# A Minibinder Against a Universal Stress Protein: Mutations Across a Helical Interface

The target is a universal stress protein from Betaproteobacteria.

Target sequence: MYKNILLPHDGSELSDEAADHGIALARSVKAKLTVMHVIAHRNLVLDEGVSSKLVQKLESDYENLAKKNAEALLDKVTARAKAVGVESNGLVVVGDDPYEEIIDKAGQLGCDLVVMASHGRRGLEGLLLGSETVKLLTHSRIPVLVVRHR

Starting binder sequence: SANDELLESIKEILENLADAMIEEVDEESDDGSPSERRFKRELRRAKNSYQDAFDDLEEDEDFLENGSFDDALDALDDAIKALFRVLRAFKRR

Here is the predicted structure of the unmutated complex.
Amino acid sequence: MYKNILLPHDGSELSDEAADHGIALARSVKAKLTVMHVIAHRNLVLDEGVSSKLVQKLESDYENLAKKNAEALLDKVTARAKAVGVESNGLVVVGDDPYEEIIDKAGQLGCDLVVMASHGRRGLEGLLLGSETVKLLTHSRIPVLVVRHR
Amino acid sequence: SANDELLESIKEILENLADAMIEEVDEESDDGSPSERRFKRELRRAKNSYQDAFDDLEEDEDFLENGSFDDALDALDDAIKALFRVLRAFKRR
């Protein structure tokens, strides 16, 4: 029986479908749900002559913008969970390899299931699984429920 | 809406970047020369042009409904590059 479910969400329509499955399951087994979004670092490589102060400030501004966007995304999903009585919270993580961050956070939070979409925002319809999903399945030590395209 | 707030944050980033560029030029060149005044004018013109474009996006119902975060970031990247071109042109003088 699952007690602590991790739901990675990238803002795509398929991730919303995965959220429906994750929320329904969490309700059925009275598990709590952590909804997670991973933001990549934005390394700005600008032309020569640009001060490191300007680059660092701009990278910080990009990261803050991405965090605000991620928080808005996660708030919508956790509101859906709360509407049906599922205990939930949102988690924003900065990292360049989403599958690694998902595995690390699942361990840190004591998650016993990951529910996720088969593809990310830019997945191609012809592929069975996106590259991050394959990596997660390869390295995960806990069960993974993958929600696919119809 | 979330896309409205995104566009406002982007305009704020451009404003802050332009201010930081002006501050850097003021620290390096403290004489208020005609070249420095031209740089500031060109920088503000470029910034305002892009902020006007973002204002137009705030009135675009298709973007507000269907626009993506990635598209907004691409537009911000273009604006940032334009401002840095102005700064580079000043520093090469």

Every structure and every effect on binding described here was computed by a structure prediction model that judged the interface; none was measured.

## Helix 1 and the arginine pair

The first design joined I13V, on binder helix 1, with D70S, on helix 4. I13 packed against target D61 and L65, while D70 formed salt bridges with target R121 and R122. A quick pass on I13V/D70S suggested that the pair hurt predicted binding, so the template stayed unchanged. V13 kept the contacts of I13, but S70 only grazed R121. Binder K91 gained a hydrogen bond to the backbone of target G49. The likeliest reason for the loss is that uncharged serine cannot form a salt bridge with arginine.

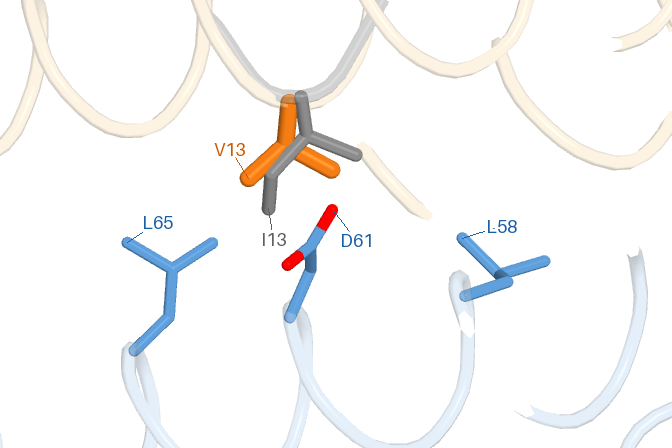
Close-up of I13V, with the old side chain in gray, the new one in orange and target residues L58, D61 and L65 in blue. Throughout, dashed lines are the polar contacts of just the one model drawn; the text follows the consensus of the predictions, so the two can differ.

## The nonpolar faces of helices 1 and 4

Next came L17M/L76Y. L17, on helix 1, lightly touched target L54 and L58; L76, on helix 4, packed against target Y62. Under L17M/L76Y, predicted affinity for the target held steady, and the template was kept. M17 packed more firmly on L54 and L58, but Y76 had no lasting contact. Elsewhere, binder S9, I13 and S68 gained packing on target L65, Y62 and R121, while D70 lost its salt bridge with R121 and I80 its packing on L58. These gains and losses may have roughly cancelled.

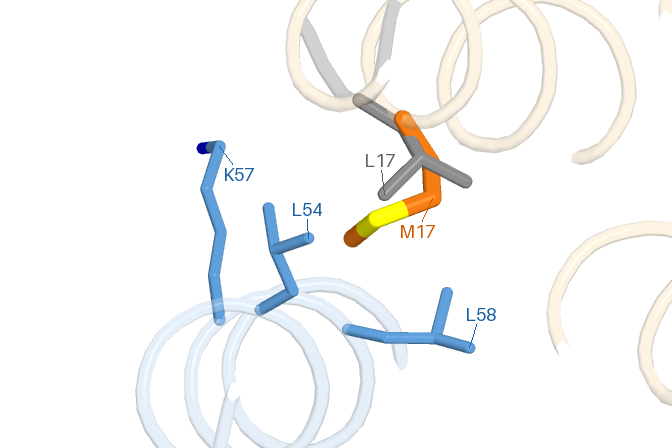
Close-up of L17M beside target residues L54, K57 and L58.

The following design carried L76R/L87N, both on helix 4. L76 packed on target Y62, and L87 made slight contact with target L54. Once L76R/L87N was considered, predicted binding was expected to decrease greatly relative to the template, which was retained. The model could not place this variant with confidence, so it offered no new contacts to read. One inference is that a charged arginine and a polar asparagine suited these nonpolar surroundings poorly.

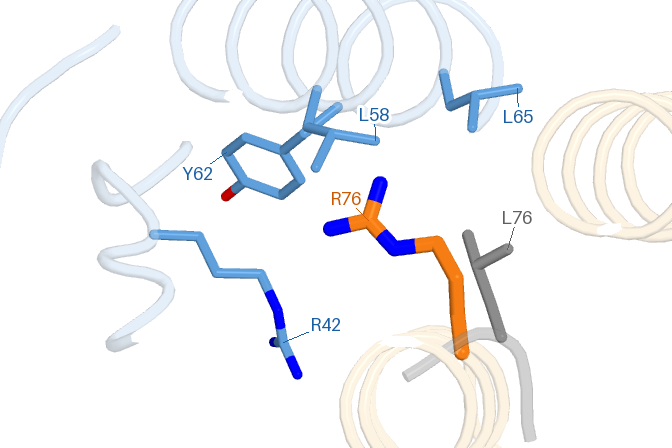
Close-up of L76R with target residues R42, L58, Y62 and L65.

A20Y/L73W tested larger side chains. A20, on helix 1, lay lightly against target L54, and L73, on helix 4, packed on target Y62. Predicted binding after A20Y/L73W was, tentatively, much reduced, and neither mutation was kept. Again the modelled pose was too uncertain to interpret. Added bulk at one or both positions may have been hard to accommodate.

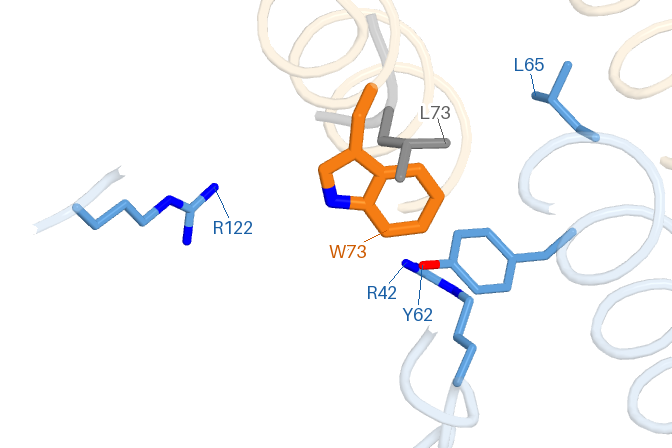
Close-up of L73W with target residues R42, Y62, L65 and R122.

L17D/A20E placed two acids on helix 1, where L17 lightly touched target L54 and L58 and A20 lightly touched L54. A quick pass on L17D/A20E suggested severe harm to predicted binding, and the template stood. No trustworthy contacts emerged. Negative charge facing leucines is a plausible cause, though the two mutations were not separated.

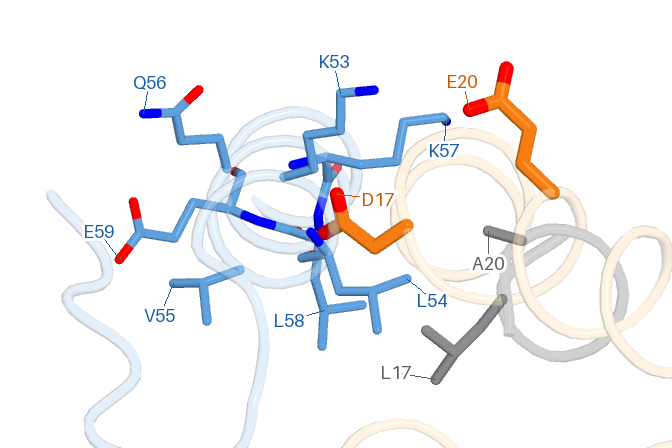
Close-up of L17D and A20E, laid onto the earlier design's pose, with target residues K53 to E59.

## Helix 4 from F69 to K91

A20V/F84E/L87I came next. A20 and L87 each made light contact with target L54, while F84 packed on target L46, V50 and L58. Under A20V/F84E/L87I, predicted affinity went down sharply, leaving the template in place. With no reliable pose, the contacts could not show which mutation was responsible.

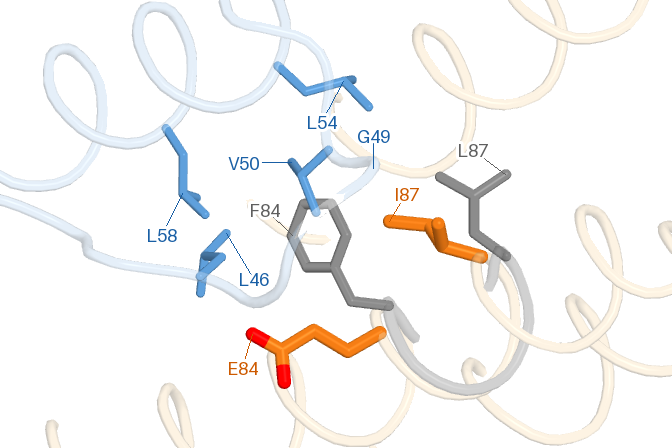
Close-up of F84E and L87I, laid onto the earlier design's pose, with target residues L46, G49, V50, L54 and L58.

The next design paired N16Y on helix 1 with F69W on helix 4. N16 only brushed target K57, whereas F69 packed on target L65, A66 and N69. Once N16Y/F69W was considered, predicted binding was expected to fall far below that of the template, which was not altered. The model gave no dependable placement. Both new side chains are larger, so crowding is a reasonable but unproven explanation.

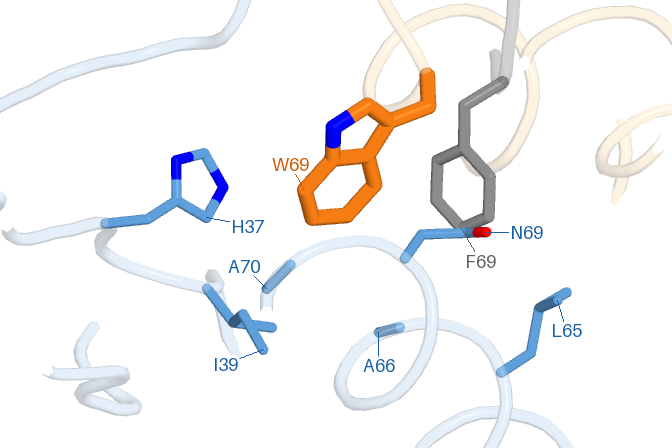
Close-up of F69W with target residues H37, I39, L65, A66, N69 and A70.

I80M/F84Y/R88D changed three positions on helix 4. I80 packed on target L58 and Y62, F84 on target L46, V50 and L58, and R88 both packed on and formed a salt bridge with target D47. Predicted binding after I80M/F84Y/R88D was, tentatively, greatly reduced, so the template was unchanged. The interface could not be modelled confidently. R88D replaced an attraction to D47 with a like charge, which may have contributed.

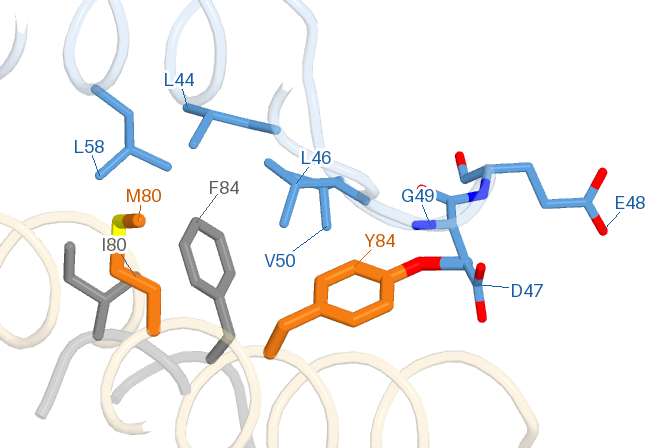
Close-up of I80M and F84Y with target residues L44, L46, D47, E48, G49, V50 and L58.

L73G/R88V removed the packing side chain that met target Y62 and the arginine paired with target D47. A quick pass on L73G/R88V suggested that it hurt predicted binding, and the template was kept. G73 had no steady contact, and V88 only skimmed target E48 and V50. Binder S9 gained packing on L65, and F69 gained packing on Y62. Glycine has no side chain with which to replace leucine's packing, a likely part of the loss; the share due to R88V remained open.

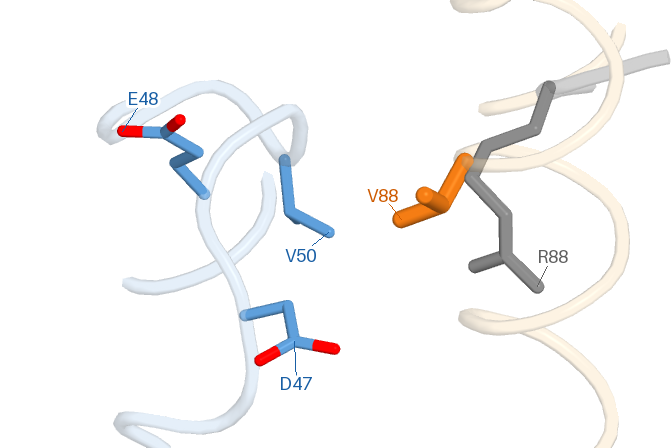
Close-up of R88V with target residues D47, E48 and V50.

F69L/F84Y/K91E followed. F69 packed on target L65, A66 and N69, F84 on target L46, V50 and L58, and K91 lightly touched target G49. Under F69L/F84Y/K91E, predicted affinity dropped steeply, and no mutation was adopted. Without a confident pose, the contacts did not explain which change mattered.

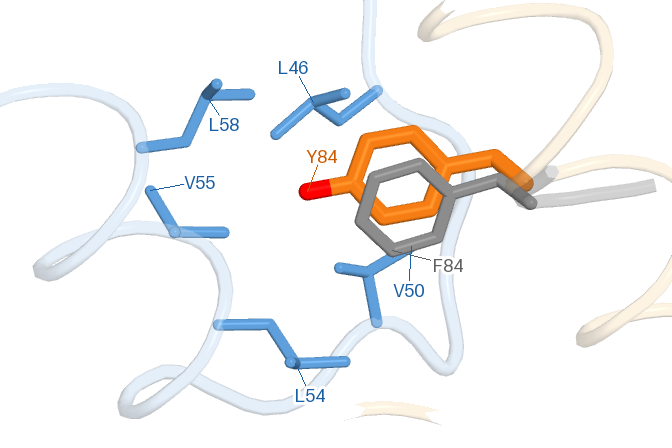
Close-up of F84Y with target residues L46, V50, L54, V55 and L58.

I80V/R88V returned to two of these positions. I80 packed on target L58 and Y62; R88 packed on target D47 and held its salt bridge. Once I80V/R88V was considered, predicted binding was expected to increase relative to the template, so both mutations were carried forward. V80 kept the contacts of I80, and V88 still packed on D47, without the salt bridge. These contacts do not explain the gain, but they suggest that the salt bridge was dispensable in this pairing.

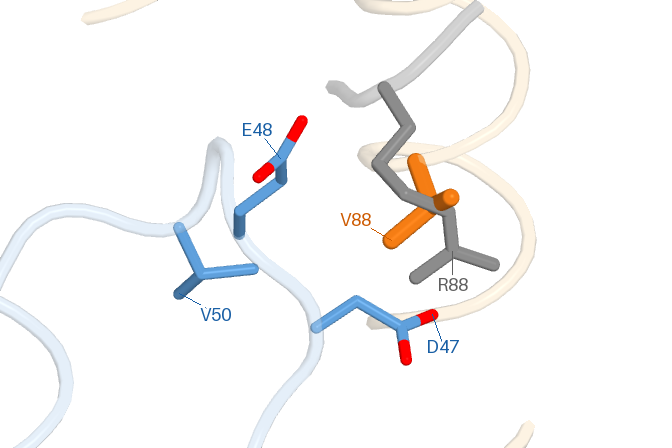
Close-up of R88V with target residues D47, E48 and V50.

## Helix 1 beside L54 and L58

L17Y/M21F enlarged two helix 1 side chains on the new template. L17 packed on target L58, and M21 lightly touched target L54. Predicted binding after L17Y/M21F was, tentatively, unchanged, and the template stayed. Y17 packed on L54, K57 and L58, with hydrogen bonds to D61 and to the backbone of K57 and L58, while F21 found no steady contact. The pose also shifted: binder S9 and F69 gained packing on L65 and Y62, and the backbone of G67 hydrogen-bonded to R121, but I10 lost L65, F69 lost N69, and D70 lost its salt bridge with R121. The new contacts may have been offset by those losses.

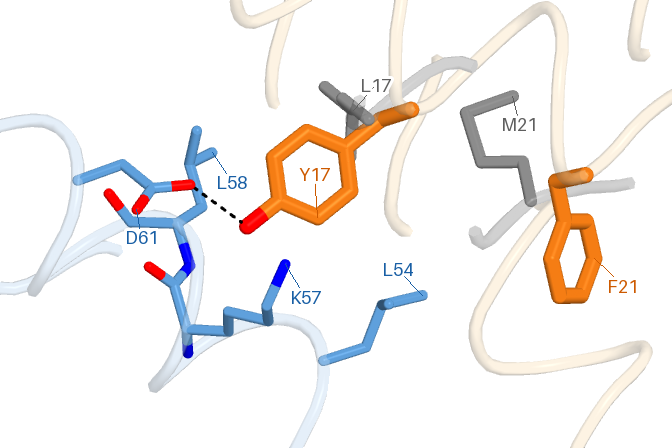
Close-up of L17Y and M21F with target residues L54, K57, L58 and D61.

## The arginine pair and two outlying positions

S29N, in a binder loop, and N48D, on helix 2, were joined with D70E on helix 4. S29 and N48 had no steady target contact; D70 formed salt bridges with target R121 and R122 and packed on R122. A quick pass on S29N/N48D/D70E suggested a neutral effect on predicted binding, and the template was retained. The outlying positions still made no steady contact, and E70 kept only the salt bridge with R121. The preserved negative charge may explain why little changed.

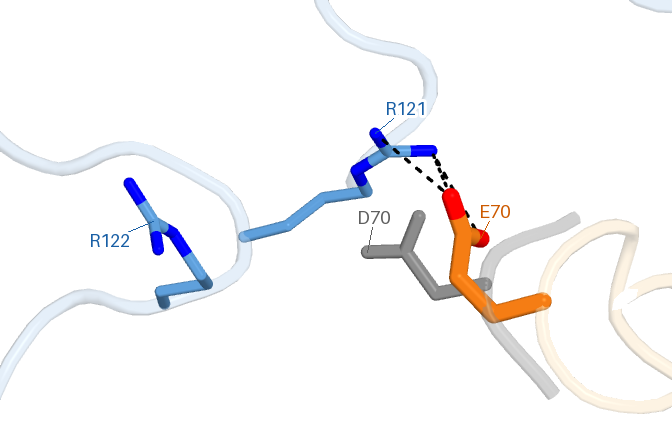
Close-up of D70E with target residues R121 and R122.

## The loop from L46 to V50

F84D/L87A changed the part of helix 4 nearest this target loop. F84 packed on target L46, V50 and L58, and L87 lightly touched target L54. Under F84D/L87A, predicted affinity went up, and both mutations joined the template. D84 packed on L46 and V50 and hydrogen-bonded to the backbone of D47, G49 and V50, despite its like charge near D47. A87 packed on G49. Binder L17 and A20 gained packing on L54, and M21 on V50, while L6 lost L65 and D70 lost R122. Aspartate's ability to hydrogen-bond with the loop backbone, which phenylalanine's side chain lacks, is a plausible advantage.

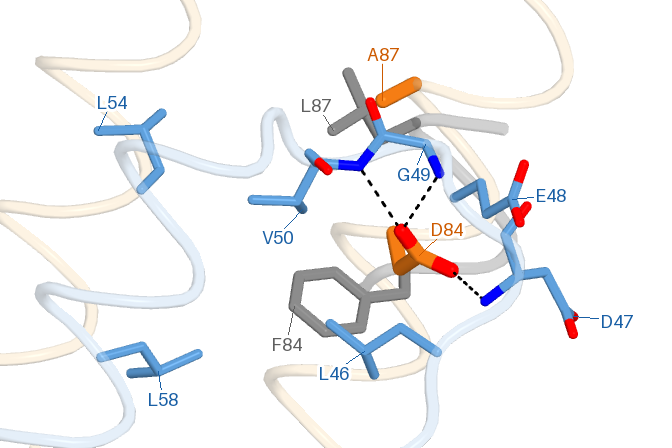
Close-up of F84D and L87A with target residues L46, D47, E48, G49, V50, L54 and L58.

## The patch around L65 and K68

E5M/S9V/A72I added nonpolar side chains. On helix 1, E5 lightly touched target K68, and S9 touched L65 and K68; A72, on helix 4, had no steady contact. Once E5M/S9V/A72I was considered, predicted binding was expected to increase relative to the template, and all three mutations were carried forward. M5 packed on K68, V9 on L65 and K68, and I72 lightly met L65. Binder L6 gained packing on L65, K68 and N69, while I13 lost L65. Greater nonpolar contact probably helped, including against the carbon chain of K68.

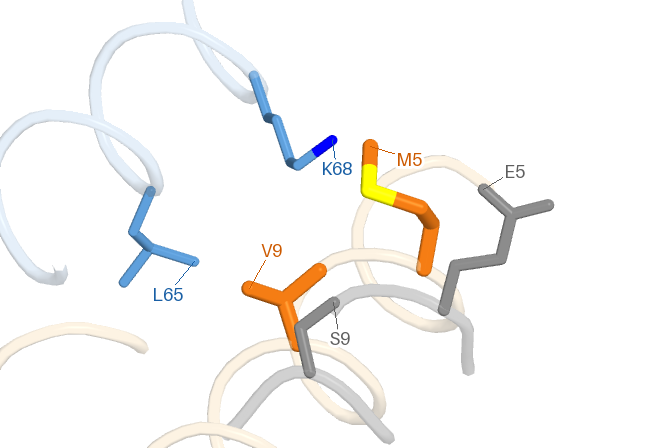
Close-up of E5M and S9V with target residues L65 and K68.

L17E/A20K/F69W tested charge and bulk on this template. L17 packed on target L54 and L58, A20 on L54, and F69 on L65, A66 and N69. Predicted binding after L17E/A20K/F69W was, tentatively, far weaker, so the template stood. No confident pose was available. Charged side chains facing leucines offer a likely, though not isolated, reason.

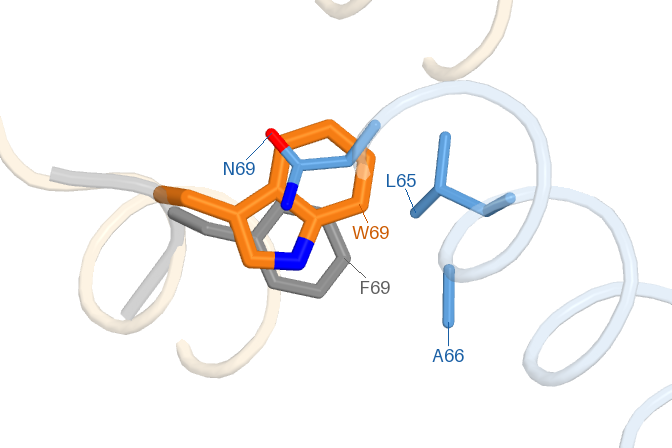
Close-up of F69W, laid onto the earlier design's pose, with target residues L65, A66 and N69.

## The assembled interface

The best design overall was therefore the template carrying E5M, S9V, A72I, I80V, F84D, L87A and R88V. Its predicted binding was far better than that of the starting design, and its interface was modelled with confidence.

Final binder sequence: SANDMLLEVIKEILENLADAMIEEVDEESDDGSPSERRFKRELRRAKNSYQDAFDDLEEDEDFLENGSFDDILDALDDAVKALDRVAVAFKRR

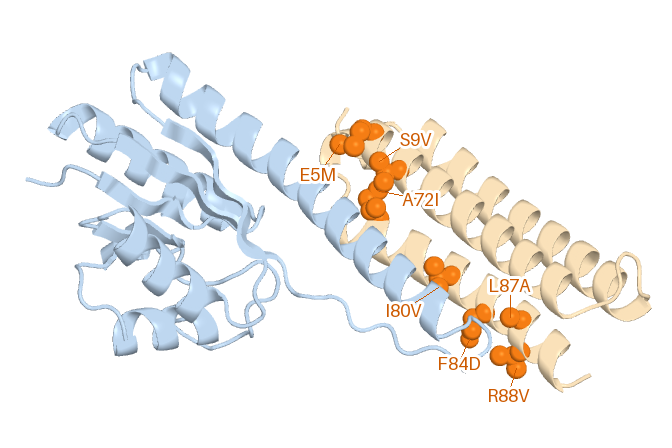
The whole final complex, with the target in pale blue, the binder in pale orange and the side chains that differ from the start as orange spheres.

## What this target wants from a binder

The predictions favor a nonpolar helix 1 face: M5, L6, V9 and I10 around target L65 and K68, and L17 and A20 beside L54 and L58. Position 17 tolerated methionine or tyrosine, but its acidic variants appeared only in much weaker designs. Every replacement of A20 did too, always with other mutations, so keeping alanine is the cautious choice.

On helix 4, F69 should stay: tryptophan and leucine both accompanied large predicted losses, though never alone. L73 and L76 supply nonpolar packing against Y62; glycine or tryptophan at 73 and arginine at 76 are best avoided, while tyrosine at 76 was tolerated in its pairing. An acid at position 70 suits R121, and D77, never varied, pairs with R42 and hydrogen-bonds to Y62.

Near the L46–V50 loop, the predictions favor V80, D84, A87 and V88 together. D84 can hydrogen-bond to the loop backbone, but the earlier failure of a design containing F84E warns against treating all acids as equivalent. A negative charge at 88, facing D47, is a risk. K91, which hydrogen-bonds to the backbone of E48 and G49, is worth keeping.